Biochemist: The target is a stress-response A/B barrel domain-containing protein from Mesangiospermae: MEEAKGVVKHVLLAKFKEGTSDDQIQQLIKGYANLLNLIPSMKSFHWGKDVSIENLHQGFTHIFESTFENTEGVAEYVAHPAHVEFANVFLSNLDKVVVFDYKPTTVLLP

The starting design is a 64-residue minibinder: NALVAYAARRYAYYSRGEDDDSSSFARRVMRQMFVNYFRREFGLRSDDEARRFVRGYARRLAAQ

The two are predicted to dock like this:
Amino acid sequence: MEEAKGVVKHVLLAKFKEGTSDDQIQQLIKGYANLLNLIPSMKSFHWGKDVSIENLHQGFTHIFESTFENTEGVAEYVAHPAHVEFANVFLSNLDKVVVFDYKPTTVLLP
Amino acid sequence: NALVAYAARRYAYYSRGEDDDSSSFARRVMRQMFVNYFRREFGLRSDDEARRFVRGYARRLAAQ
């Protein structure tokens, strides 16, 4: 087992409120991505819609992934004024949210 | 320090009982986010301990 050095992934699963337009969601996604320009500890941003065929998504529709060097970077991000302001807007458009922070680990196989 | 003081003021804002410019869901998540932040920053053992600590800290800042 080998952890990826200097990497913490911040994964957010979201379900937007019924009636939130695609245009509103696109603007929220752009705002989320813009945190890269504002918060030095945030190193990358990717998002996607669920495309699962097993339908085990429990109603979550969107996935947002960010990368940090360590948990201290995540803590600075969480409390950063730009994140606090954006999170208030973003969360106001959600019915539910789940967040994980994890360190990627590689399983070494024979 | 300045980040802890900022976080304490924001926690106080989201801990008011009324919804001003945000939904009750967003306020609950924001409150919990700051509670978790303070637990980590101060090594506190429970959400209640963190809430008490931050309220005391915010009161001291407001008295200055």

How does it sit on the target?

Structural biologist: The structures and binding outcomes here all come from computation, with nothing measured experimentally. The binder's second helix lies along a mostly helical patch. At one end, its F25 meets target L94, K96 and V97. Binder A26, V29, M30, M33, F34 and Y37 cover a largely nonpolar stretch from target A75 to S92, and binder R40 reaches target T71, E72 and A75. From the first helix, L3, Y6 and Y14 rest on target A79, P81 and N88, respectively.

Biochemist: Let's call the best design at any point the parent sequence. What do the binder changes Y14→M and F34→L do?

Structural biologist: That variant comes out behind in the prediction. The rings that meet target N88 and V84 both become aliphatic side chains, and no reliable pose emerges. Either change could be responsible.

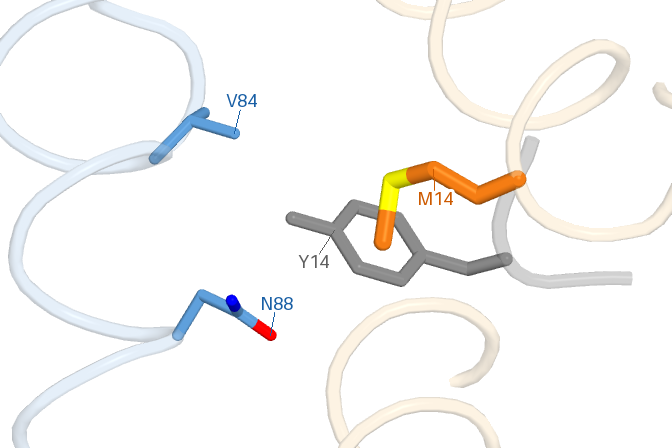
Y14→M, overlaid on the earlier pose, with the old side chain gray, the new one orange and target V84 and N88 blue. Dashes in these pictures mark polar contacts in a single prediction; the text follows the consensus of the predictions, so the two can differ.

Biochemist: What about V54→I, in the third helix?

Structural biologist: It is predicted to improve binding, so I54 joins the parent sequence. Neither side chain touches the target consistently, so contacts don't explain the gain. Isoleucine may help the binder's own packing.

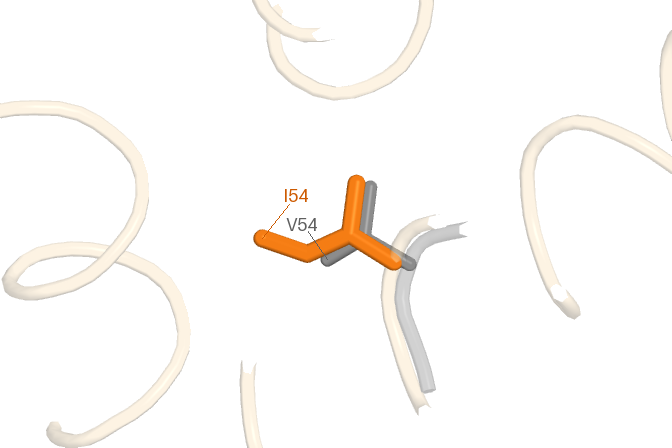
V54→I, with no target residue near enough to draw.

Biochemist: And R10→M together with M33→I?

Structural biologist: The pair is predicted to impair binding. In the parent sequence, R10 only grazes target V84 and E85, while M33 nestles against target V78 and H83. The variant cannot be placed with confidence, so its contacts are unknown.

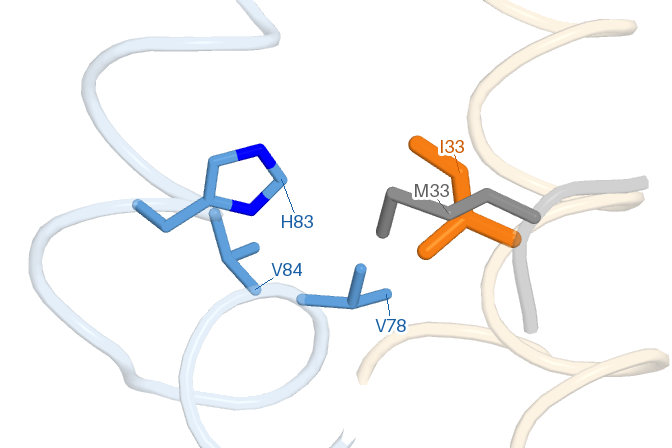
M33→I from the paired change, near target V78, H83 and V84.

Biochemist: What does M33→I do alone?

Structural biologist: This variant is also predicted to bind more weakly. Isoleucine loses target H83 and hardly reaches V78. Being shorter and branched near the backbone, it probably cannot follow methionine's path to that surface.

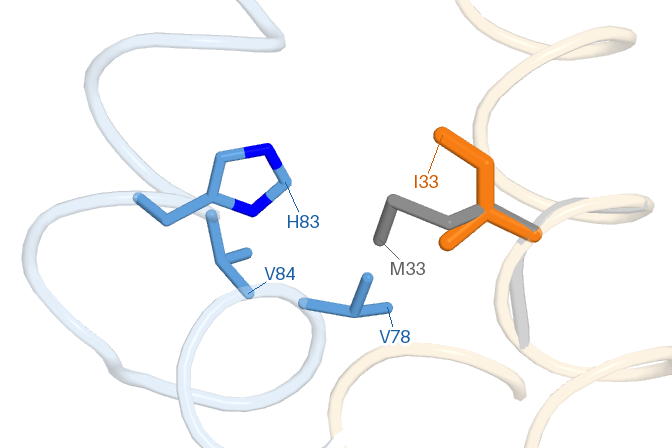
M33→I alone, beside target V78, H83 and V84.

Biochemist: How does S23→Y fare, in the loop before the second helix?

Structural biologist: It comes out behind in the prediction. Tyrosine merely brushes target S92, as serine does, so the large ring adds no packing. The contacts give no clear reason for the loss.

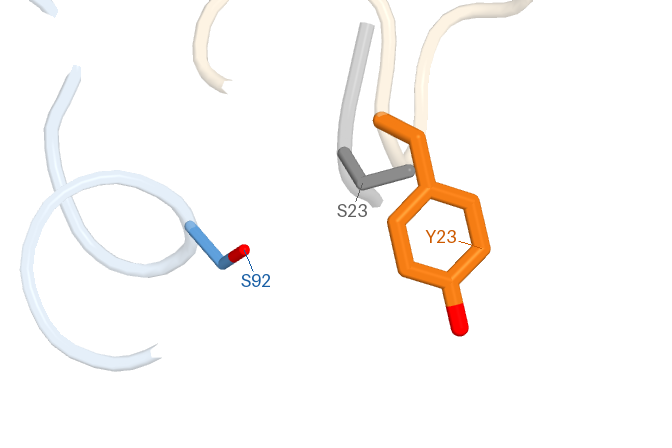
S23→Y next to target S92.

Biochemist: Suppose E41→K is combined with I54→V.

Structural biologist: That is predicted to be deleterious. Neither position holds a steady contact with the target, before or after. Undoing the earlier gain at binder position 54 could account for it, leaving the lysine's own effect unclear.

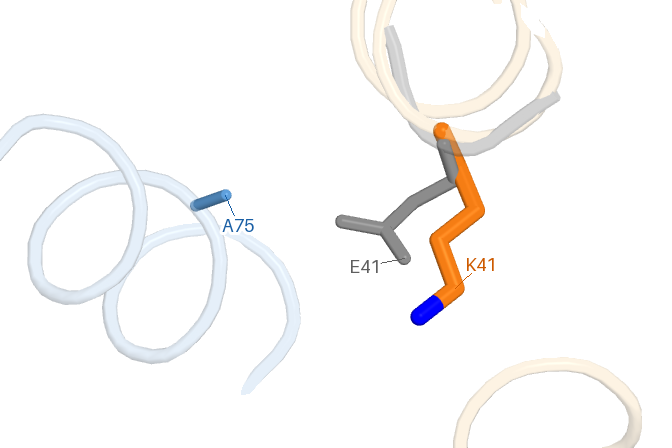
E41→K near target A75.

Biochemist: What happens with Y14→F and R40→D?

Structural biologist: The variant is predicted to bind more weakly. Phenylalanine still leans on target N88, and binder R10 gains packing against target V84. Aspartate, however, gives up arginine's hydrogen bond to target T71 and its packing on T71 and A75. A short acidic side chain may suit the neighborhood of target E72 poorly, though that change isn't isolated.

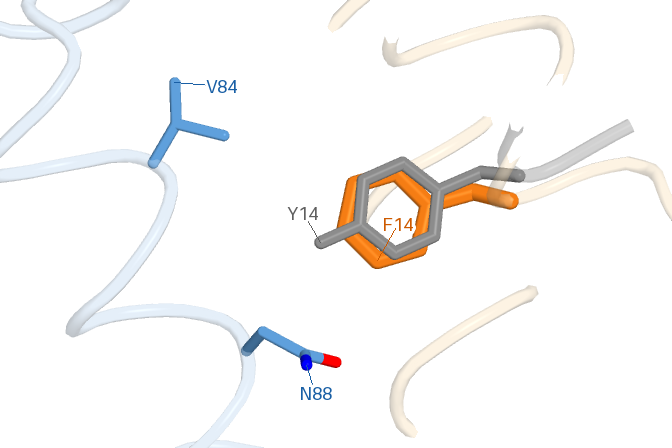
Y14→F with target V84 and N88.

Biochemist: And L3→F, at the start of the first helix?

Structural biologist: It falls far behind in the prediction. Leucine sits against target A79, whereas the phenylalanine variant has no dependable pose. I infer that a rigid ring is hard to accommodate there.

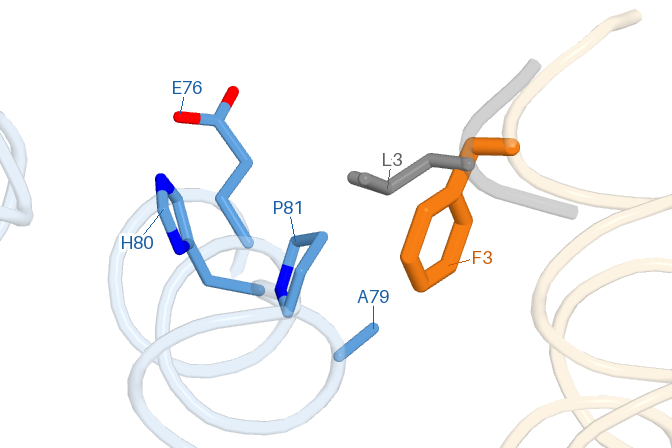
L3→F among target E76, A79, H80 and P81.

Biochemist: What about V29→F, in the second helix?

Structural biologist: That is predicted to be strongly deleterious. Valine makes a compact hydrophobic contact with target L91. Phenylalanine might hold the helix away from the target, but the variant's placement is too uncertain to confirm that.

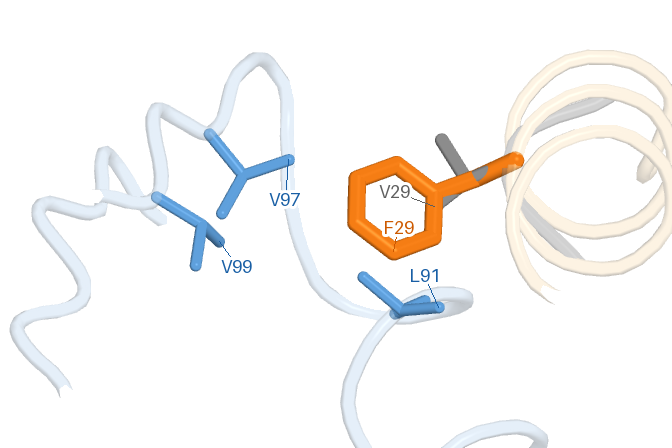
V29→F near target L91, V97 and V99.

Biochemist: How about Y14→W with V29→L?

Structural biologist: Together they are predicted to impair binding severely. Both enlarge side chains that already touch the target, at N88 and L91 respectively, and no trustworthy pose results. Crowding is plausible at either position.

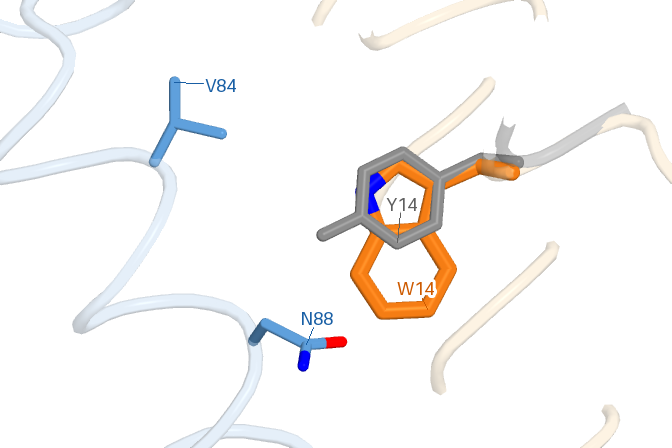
Y14→W, overlaid on the earlier pose, with target V84 and N88.

Biochemist: Back in the loop, what does S23→T do?

Structural biologist: It is predicted to be neutral. Serine's faint touch on target S92 disappears with threonine, which suggests that it contributes little. The parent sequence keeps S23.

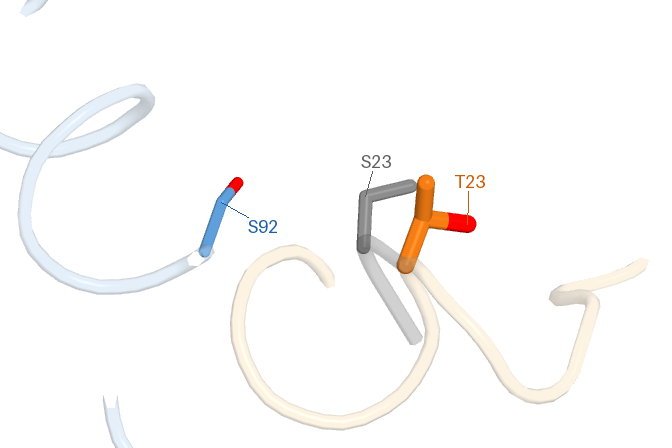
S23→T beside target S92.

Biochemist: And Y14→L with M30→Y?

Structural biologist: This variant is predicted to bind much more weakly. In the parent sequence, Y14 meets target N88, and M30 spreads across target V84, A87 and L91. A stiff tyrosine may fit that patch less well than flexible methionine, but the pose is unreliable and the leucine could share the blame.

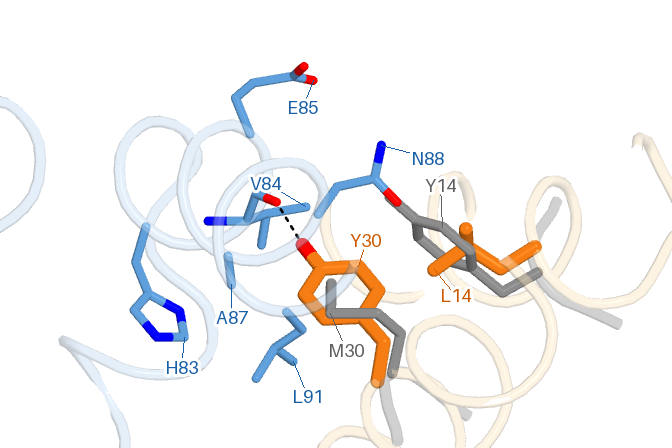
M30→Y and Y14→L with target H83, V84, E85, A87, N88 and L91.

Biochemist: What happens with R40→Y and E41→K?

Structural biologist: The pair comes out far ahead in the prediction, and both changes join I54 in the parent sequence. Like arginine, tyrosine hydrogen-bonds to target T71 and lies against T71 and A75. It also packs against target E72 and hydrogen-bonds to it, including to its backbone. Lysine forms a salt bridge with E72, where the old glutamate had no steady partner, and binder Y37 gains contact with target V78. A polar ring and a positive charge both seem suited to this acidic end of the site, though this variant cannot divide the credit.

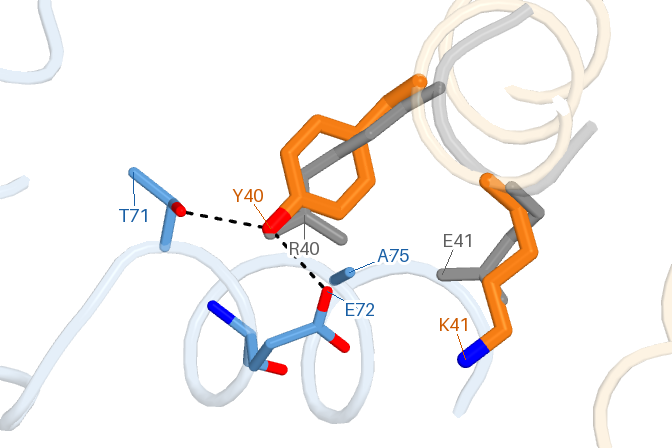
R40→Y and E41→K with target T71, E72 and A75.

Biochemist: From that parent sequence, what about F34→L with K41→E?

Structural biologist: Predicted binding is about unchanged, so neither is kept. Leucine loses the ring's contact with target V84, and glutamate loses the salt bridge, only skimming target A75. Hydrogen bonds from binder Y14 to target N88 and from binder Y40 to target E72 also go, while binder F25 picks up target L91. The salt bridge looks dispensable, unless the effects offset each other.

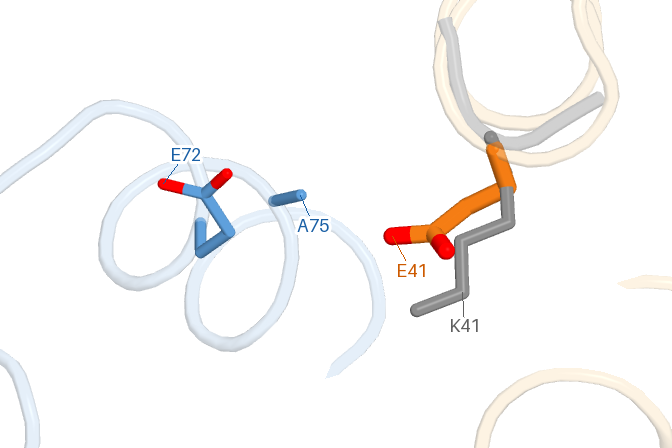
K41→E near target E72 and A75.

Biochemist: And Y6→F with Y40→R?

Structural biologist: That combination is predicted to be strongly deleterious. Phenylalanine preserves the packing on target P81 and V84. Arginine keeps target T71 and A75, but trades tyrosine's packing and hydrogen bonds at E72 for a salt bridge. Binder L3 also loses target E76, and binder Y37 loses target V78. I suspect the loss of Y40 matters most, although Y6→F may contribute.

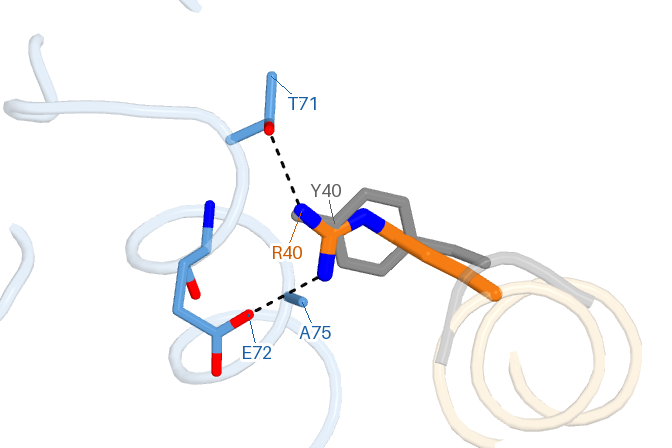
Y40→R with target T71, E72 and A75.

Biochemist: What does R10→K do?

Structural biologist: It comes out level in the prediction, and R10 stays. Lysine keeps the charge and settles against target V84, where arginine only grazes V84 and E85. A closer contact need not bring a predicted gain.

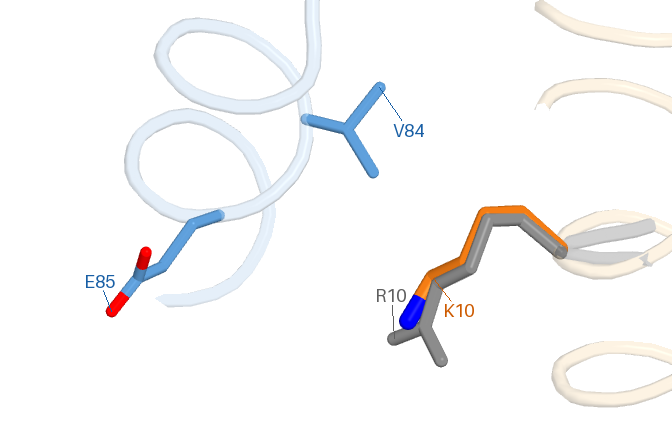
R10→K beside target V84 and E85.

Biochemist: How does M33→W fare?

Structural biologist: It is predicted to impair binding greatly. Tryptophan retains target V78 and H83 and extends to A87 and L91. Binder S22 gains a backbone hydrogen bond to target K17, and binder F25 reaches target L91. But target N88 loses its hydrogen bond with binder Y14 and its packing with binder M30, and binder Y37 leaves target V78. The bulky ring seems to make its contacts at its neighbors' expense.

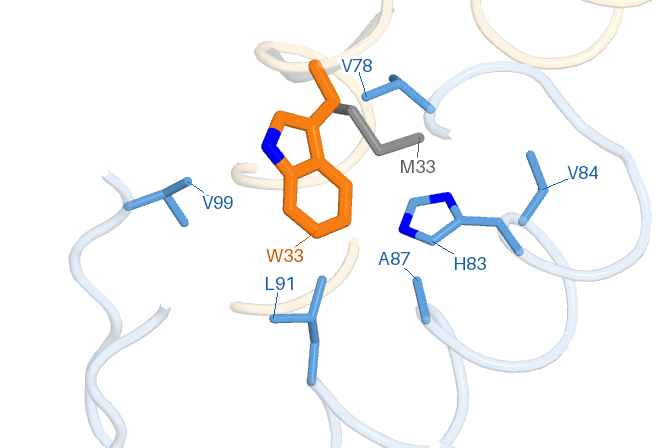
M33→W among target V78, H83, V84, A87, L91 and V99.

Biochemist: And M33→F?

Structural biologist: This variant, too, is predicted to bind far more weakly. The ring adds target L91 to V78 and H83, yet the same interactions with target N88 vanish, and binder L3 loses target E76. Taken with isoleucine and tryptophan, this suggests the position needs methionine's combination of reach and slenderness.

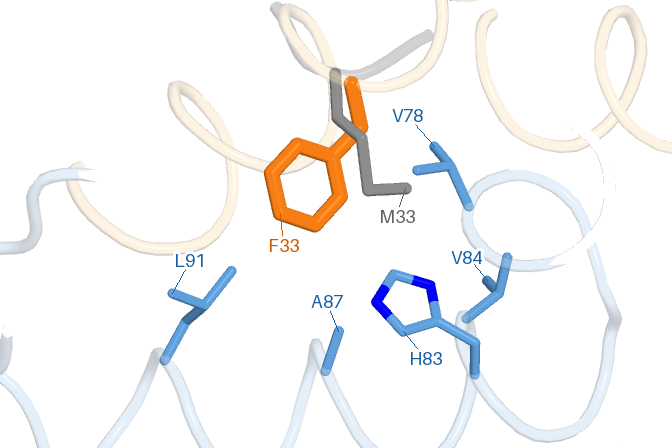
M33→F among target V78, H83, V84, A87 and L91.

Biochemist: What about V29→F with Y40→R?

Structural biologist: The prediction puts it far behind. It replaces both the valine against target L91 and the tyrosine against target T71, E72 and A75, and no convincing pose remains. V29→F alone was strongly unfavorable in the earlier parent sequence, so this says little about the arginine.

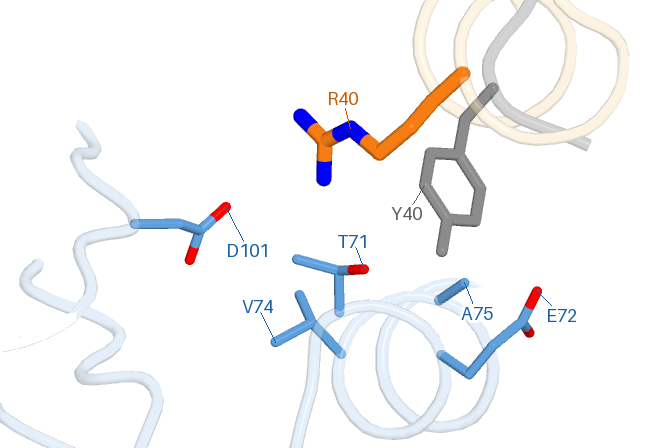
Y40→R with target T71, E72, V74, A75 and D101.

Biochemist: Which design is best overall?

Structural biologist: The one carrying V54→I, R40→Y and E41→K comes out far ahead of the start in the prediction, with a confidently modelled interface. Its sequence is: NALVAYAARRYAYYSRGEDDDSSSFARRVMRQMFVNYFRYKFGLRSDDEARRFIRGYARRLAAQ

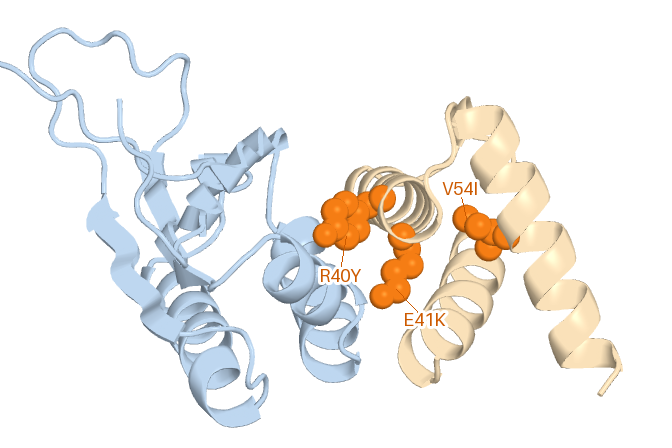
The whole final complex, with the target pale blue, the binder pale orange and side chains that differ from the start as orange spheres.

Biochemist: So what does this target want from a binder?

Structural biologist: The predictions favor a helix with a closely fitted hydrophobic face. That means a compact V29 against target L91, a slender M33 against target V78 and H83, and probably a flexible M30 across target V84, A87, N88 and L91. Binder F25 and Y37 flank this core, though neither is varied. On the first helix, leucine is preferred to phenylalanine at position 3. Binder Y14 hydrogen-bonds to target N88 and seems worth keeping, but it is never changed alone.

Around target T71 and E72, the favored pair is binder Y40 and K41. Indirect evidence points more to the tyrosine, which both packs and hydrogen-bonds, than to the lysine's charge. Away from the interface, isoleucine is favored over valine at binder position 54, while peripheral positions 10 and 23 accept conservative changes without benefit.

The main things to avoid are aromatic rings at binder positions 3, 23, 29 and 33, and a shorter, branched side chain at 33. In these predictions, a side chain that preserves its neighbors' fit appears to matter more than one that touches more of the target.